# Refining a minibinder against a Streptomyces NUDIX hydrolase

The starting design was a 75-residue minibinder that rested its helices and C-terminal tail against a NUDIX hydrolase from Streptomyces.

Target sequence: MTSDQGHPVPVPPHEYVLTLPHLTAYACLYVRDEDDHPVQLRSVYGIRPWQFPGGNQDAGEDPFQTARREAIEETGLTHWSPSPALLLVHYLHPEGQWPMPKVGFVFDGGQLAREQLAQIRLDPDEHSEWAAHPWDVWEQRMSRRGFARMKAVEDARRGAGPRLLVTGHATPA

Starting binder: NLEDIPYTPKDVEAEVEKMKKQVEELKEEGAEEKAIKRAEKTAEELAESKGNHDLVQYLLFKHDMLTSEDGYIFR

Backbone model:
């Protein structure tokens, strides 16, 4: 739209941002038990839906706030670091019925003692169980891509430094 | 808005049959009882939707999560 003098009509910021591509963000914590076995939550959605404590960003949050809020909600534990080390940024192209990309942040949630794990309280409408298992058990139980992501997260923790993981494929224009 | 056109009864029937088949696959693969019941309920809700566009879209999305390999664990 232009004025009668041919100049572009200014577009307010709130209208301009609607013209840009959109994505959603998530954040989560990579947690391990005392034996350094990964801890996962089983979502009630999917066939092998093991996931880190975490979830989608709420309005106004940075990824630290999202990871901490979701970990508290999903485990009932409250001790989480306010600024944990970043292990992985995950860019997920759209898939299935999910209509836009995701960008995720996986932080180091540290180790939990057996007594802390025993205090986990799940919302059964969201998660059916939690578990800590050795890596060979997780390879059998998790989806292939879920296990591959967890392995990339562990590689980063062992000193490879933070990584960017891209999954899925861009939809052709 | 063409994107909001209600689904025809025939299209709804086809989607309900797809959902029922996917539920049977969940049972054969040993999915959790809660997931199976939710997927069955979703198929019932779709059959009752009367083709309402937003409701059908939501139910397809929910069923896709319930029957997917990892439930979109990266949400």
């Amino acid at each position: 739209m232009t004025s009668d003098q041919g100049h572009p009509v200014p577009v307010p910021p709130h209208e301009y941002v609607l013209t840009l591509p959109h994505l959603t963000a998530y954040a989560c914590l990579y947690v391990r038990d005392e034996d350094d076995h990964p801890v996962q939550l089983r979502s009630v959605y999917g066939i092998r839906p093991w996931q880190f404590p975490g979830g989608n960003q709420d309005a106004g949050e940075d990824p630290f706030q999202t990871a901490r809020r979701e970990a508290i909600e999903e485990t009932g534990l409250t001790h989480w670091s306010p600024s944990p080390a970043l292990l992985l940024v995950h860019y997920l192209h759209p898939e299935g019925q999910w209509p836009m990309p995701k960008v995720g942040f996986v932080f180091d949630g540290g180790q939990l003692a057996r007594e802390q794990l025993a205090q986990i309280r799940l919302d059964p409408d969201e998660h059916s169980e939690w578990a800590a298992h050795p890596w060979d058990v997780w390879e059998q139980r998790m989806s292939r891509r879920g296990f591959a992501r967890m392995k990339a997260v562990e590689d980063a923790r062992r000193g490879a430094g933070p990584r960017l993981l891209v999954t899925g494929h861009a939809t052709p224009a | 808005n063409l994107e909001d056109i209600p689904y025809t009864p025939k299209d709804v029937e086809a989607e309900v049959e797809k959902m029922k088949k996917q539920v049977e696959e969940l049972k054969e693969e040993g999915a959790e009882e809660k997931a199976i019941k939710r997927a069955e309920k979703t198929a019932e809700e779709l059959a009752e939707s009367k083709g309402n566009h937003d409701l059908v879209q939501y139910l397809l999305f929910k069923h896709d999560m319930l029957t997917s390999e990892d439930g979109y664990i990266f949400r």

All structures, and all verdicts on whether binding rose, fell or held, were computed rather than measured.

The binder's Leu26, Arg38, Met65 and Leu66 lay along the target's Val44–Ile47 loop, while its third helix also met a second target loop at Gln97 and Trp98. The tail reached target Lys102, Arg145 and Arg149. Each round made replacements in the best binder so far, called the reference.

## Round 1

Against the reference, the variant with isoleucine in place of Met65 and valine in place of Ile73 was predicted to be much the weaker binder. Met65 had packed against target Tyr45 and shared a backbone hydrogen bond with Gly46, whereas Ile73 only grazed the target. No reliable pose emerged. A β-branched residue may suit the third helix poorly, but neither replacement was tested alone.

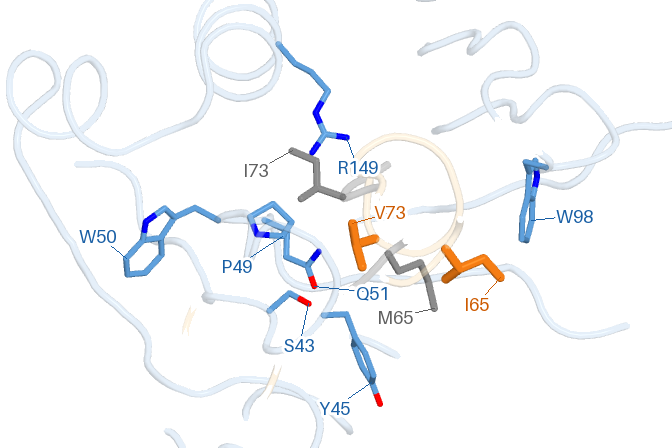
Isoleucine in place of Met65 and valine in place of Ile73, with target Tyr45, Trp50 and Gln51; old side chains are gray, new ones orange and target residues blue. Dashes in these pictures mark polar contacts in a single prediction; the description keeps to bonds found in a majority of the models.

## Round 2

Methionine in place of Ser68, with lysine in place of Phe74, brought a large loss in computed affinity. Ser68 had bonded backbone to backbone with target Ile47, and Phe74 had nestled among target Tyr26, His90, Leu92, Arg145 and Arg149. The variant could not be placed with confidence; lysine plausibly suited those arginines badly.

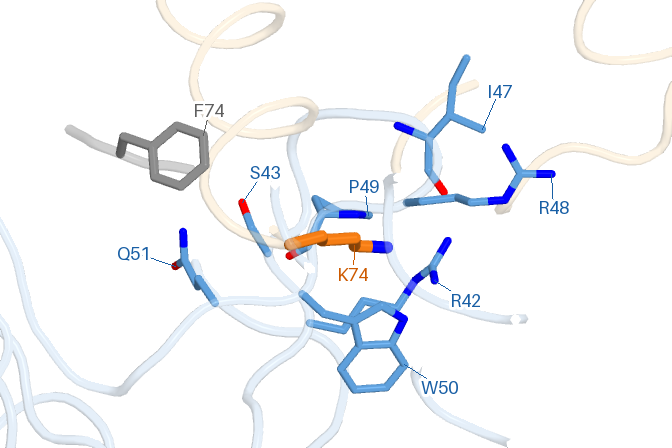
Lysine in place of Phe74, overlaid on the earlier pose, with target Ile47, Arg48 and Trp50.

## Round 3

With methionine in place of Leu60 and aspartate in place of Gly71, predicted binding went down. Met60 packed against target Gln97, and Asp71 hydrogen-bonded to target Gln51. However, the binder shifted, losing backbone hydrogen bonds from Met65 and Glu69 to target Gly46 and Ile47. The new contacts apparently did not repay that cost.

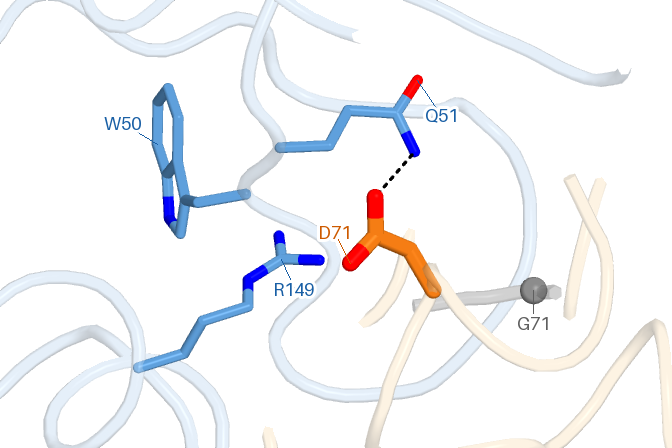
Aspartate in place of Gly71, the old binder overlaid on the new pose, with target Trp50, Gln51 and Arg149.

## Round 4

Threonine in place of Asp64 and serine in place of Asp70 amounted to a severe downgrade to modelled binding. Asp64 had hydrogen-bonded to the backbone of target Gln97, and Asp70 had formed a salt bridge with target Arg145. Serine cannot supply that charge, which may partly explain why no dependable pose was found.

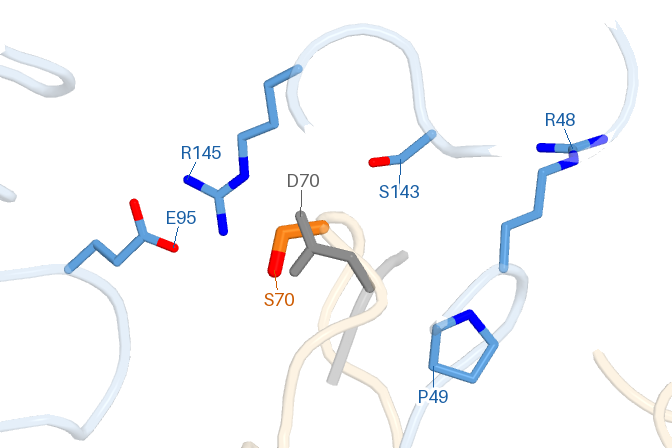
Serine in place of Asp70, overlaid on the earlier pose, with target Glu95, Ser143 and Arg145.

## Round 5

With glycine in place of Leu60 and isoleucine in place of Phe61, predicted recognition of the target was far poorer than in the reference. Leu60 had only brushed target Gln97, but Phe61 had lain against both Gln97 and Trp98. The pose became uncertain, perhaps because the ring was gone or because glycine loosened the helix.

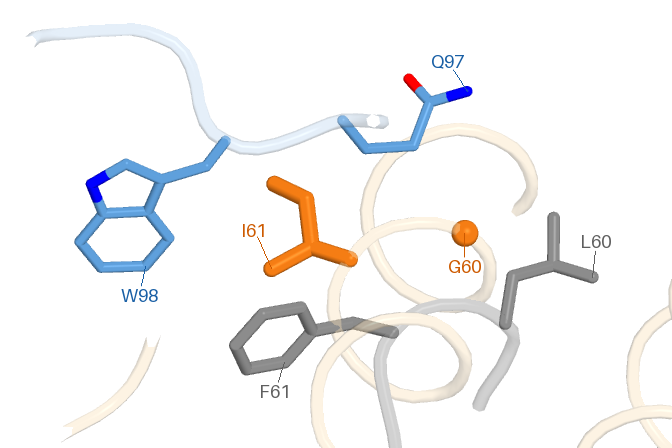
Glycine in place of Leu60 and isoleucine in place of Phe61, with target Gln97 and Trp98.

## Round 6

For threonine in place of Lys34 and glutamate in place of Asp64, the computed call was no real difference. Neither residue at position 34 touched the target steadily. Glu64 kept the hydrogen bond to target Gln97 and also reached Gly96, suggesting room for a longer acid, although binder Tyr72 and Phe74 lost some contacts. The starting design remained the reference.

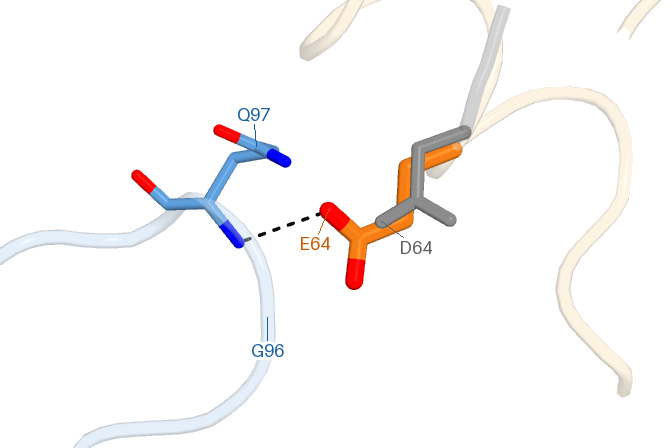
Glutamate in place of Asp64, with target Gly96 and Gln97.

## Round 7

Compared with the reference, the variant with valine in place of Phe61 and leucine in place of Phe74 was expected to bind far more weakly. It had no trustworthy pose. Both positions stayed hydrophobic, so the size or flatness of at least one ring probably mattered, whether against target Trp98 or beside Tyr26 and His90.

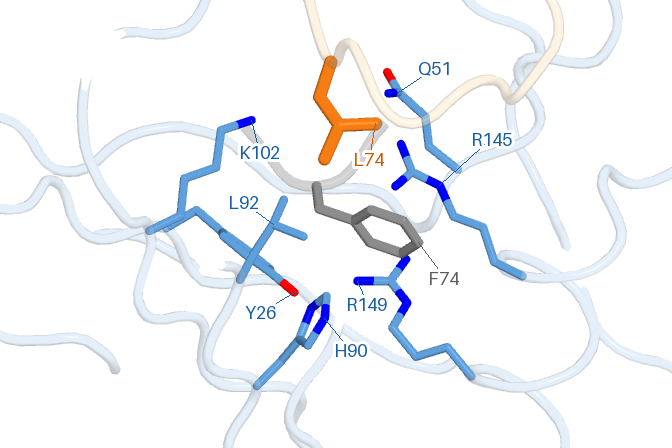
Leucine in place of Phe74, overlaid on the earlier pose, with target Tyr26, His90 and Leu92.

## Round 8

Glutamine in place of both Gly71 and Phe74 gave a loss in predicted affinity. Gly71 had skimmed target Tyr45, Gly46 and Pro49, and the new contacts could not be established. A polar amide may have been a poor substitute for the ring against target Tyr26 and Leu92.

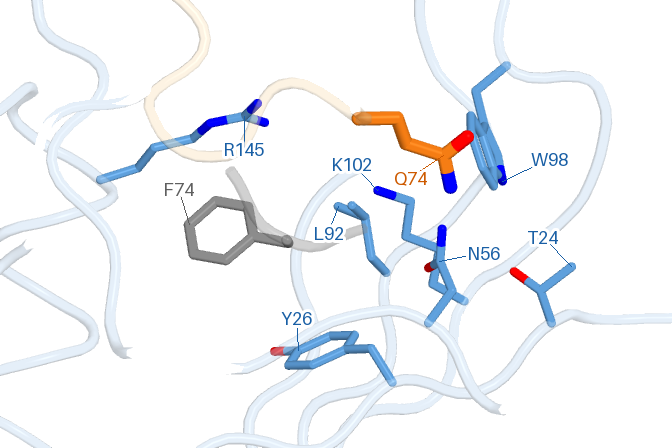
Glutamine in place of Phe74, overlaid on the earlier pose, with target Tyr26, Leu92 and Lys102.

## Round 9

With glutamine in place of Glu32 and lysine in place of Leu60, predicted binding went up. Glu32 had formed a salt bridge with target Arg42 but sat near the like-charged Glu129. Gln32 still lay against Arg42 and hydrogen-bonded to target Ser128 and the Ser43 backbone, so a neutral amide may suit this patch of mixed charge. Lys60 only grazed target Gln97, though its contribution was not separated out.

Elsewhere, binder Lys34 gained a salt bridge to target Asp125, while Met65 lost its backbone bond to target Gly46. This variant became the reference.

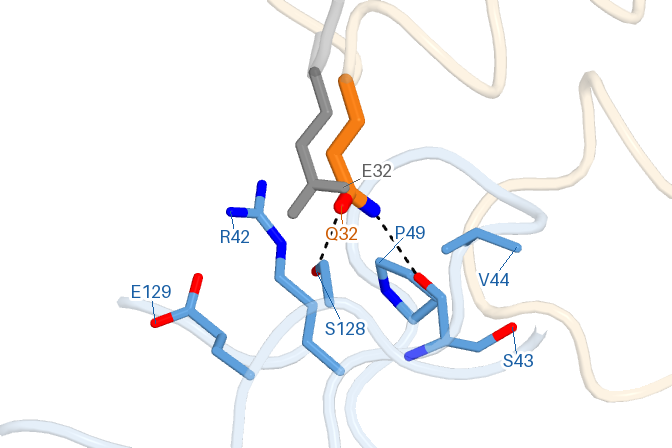
Glutamine in place of Glu32, with target Arg42, Ser43, Ser128 and Glu129.

## Round 10

Aspartate in place of Glu29 and glycine in place of Asp70 were a steep downgrade to expected binding. Glu29 had leaned on target Ile47, while Asp70 had bonded to target Ser143 and Arg145. No convincing pose remained. As in round 4, losing the salt bridge was a plausible cause, but again a second replacement accompanied it.

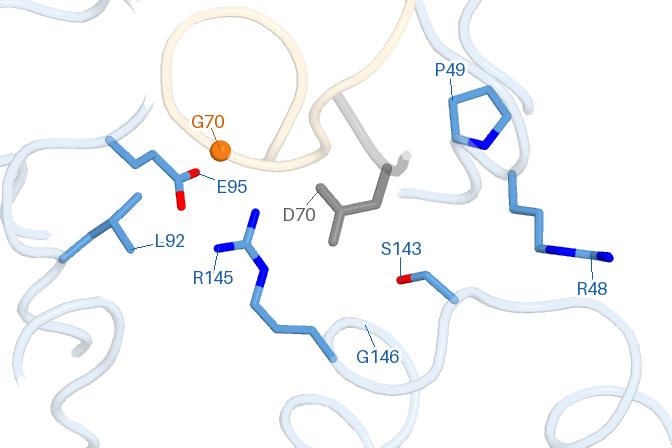
Glycine in place of Asp70, overlaid on the earlier pose, with target Ser143 and Arg145.

## Round 11

With arginine in place of Ala35 and lysine in place of Ser68, modelled recognition was far poorer than in the reference. Ala35 had lightly touched target Val44, and Ser68 had paired with the target's Ile47 backbone. The pose was unresolved; long cationic side chains may have crowded this arginine-flanked loop.

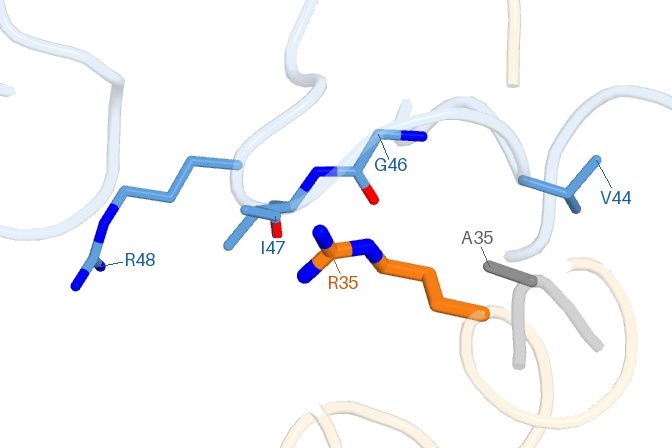
Arginine in place of Ala35, overlaid on the earlier pose, with target Val44, Ile47 and Arg48.

## Round 12

For tyrosine in place of Ser68 and isoleucine in place of Gly71, the computed call was much worse. The original small residues had sat by target Ile47 and Tyr45. Bulkier ones may have kept the tail from following that loop, though there was no firm pose to confirm it.

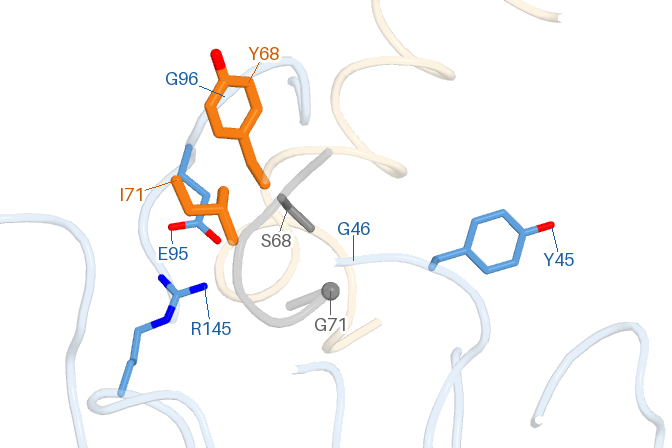
Tyrosine in place of Ser68 and isoleucine in place of Gly71, overlaid on the earlier pose, with target Tyr45 and Gly46.

## Round 13

Relative to the reference, the variant with phenylalanine in place of Met19 and glutamine in place of Arg75 was predicted to be the stronger binder. Position 19 made no steady target contact before or after. Gln75 gave up a salt bridge to target Glu74, kept contacts with Gln51, Phe52 and Gly54, and bonded through its backbone to target Asn56 and Lys102. Binder Lys60 also settled against target Gln97.

A better-seated terminus or altered packing within the binder could explain the gain. Both replacements were carried forward.

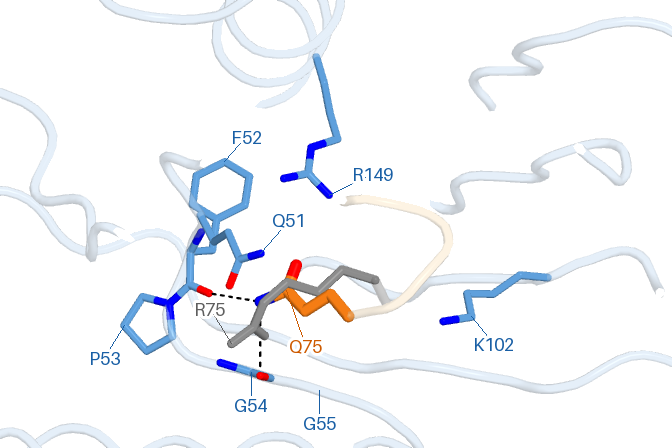
Glutamine in place of Arg75, with target Gln51, Phe52, Gly54 and Lys102.

## Round 14

Isoleucine in place of Asp64, with alanine in place of Tyr72, produced a large loss in predicted affinity. Tyr72 had by now been lying against target Arg145, Gly146 and Arg149 and hydrogen-bonding to the Trp50 backbone. No credible pose was found. Alanine probably left a gap, and isoleucine's side chain could not reproduce the hydrogen bond to target Gln97.

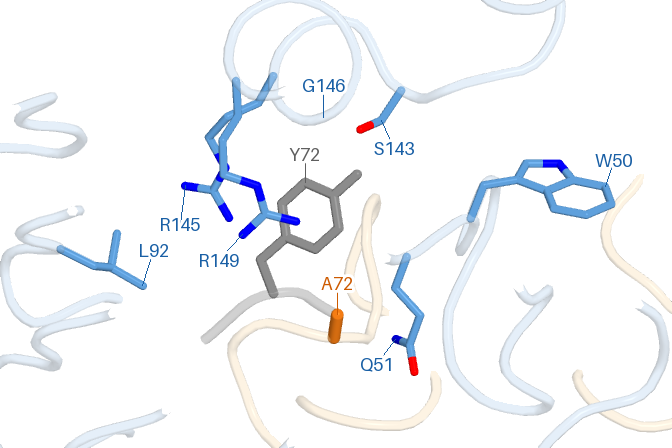
Alanine in place of Tyr72, overlaid on the earlier pose, with target Trp50, Arg145 and Arg149.

## Round 15

With valine in place of Ala35 and leucine in place of Tyr72, predicted binding rose. Val35 turned a glancing touch on target Val44 into hydrophobic packing, while Leu72 retained only the contact with target Arg145. Binder Met65 regained its backbone bond to target Gly46, although the tail lost contacts with target Gly54 and Asn56. A closer fit at the Val44 loop may have outweighed those losses. Both replacements were kept.

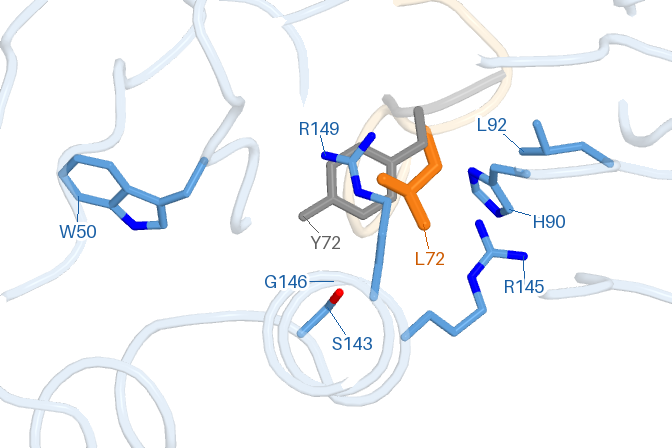
Leucine in place of Tyr72, with target Trp50, Arg145 and Arg149.

## What the target wants from a binder

The round 15 design was the best overall, with predicted binding far better than at the start. It carried Phe19, Gln32, Val35, Lys60, Leu72 and Gln75.

Final binder: NLEDIPYTPKDVEAEVEKFKKQVEELKEEGAQEKVIKRAEKTAEELAESKGNHDLVQYLKFKHDMLTSEDGLIFQ

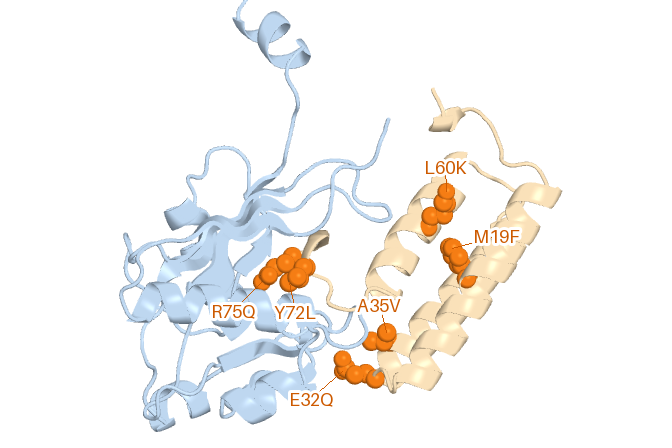
The whole final complex, with the target pale blue, the binder pale orange and side chains that differ from the start as orange spheres.

Because replacements came in pairs, preferences at single positions remain inferences. Along the target's Val44–Arg48 loop, the predictions favored hydrophobic packing from binder positions 26, 35, 65 and 66, backbone pairing through Ser68 and Glu69, and a neutral amide nearby at 32. Against target Gln97 and Trp98, they favored an aromatic ring at binder position 61 and an acid at 64.

In the binder's tail, they favored aspartate at 70 facing target Arg145, a sizeable side chain such as leucine at 72, and glutamine at 75. Every variant lacking Phe74 fared worse, although that ring ended up against target Trp98, with binder Ile73 taking over the contact with target Leu92.

The predictions argued against adding bulk at binder positions 68 or 71, removing the acids at 64 and 70, and giving up the rings at 61 and 74.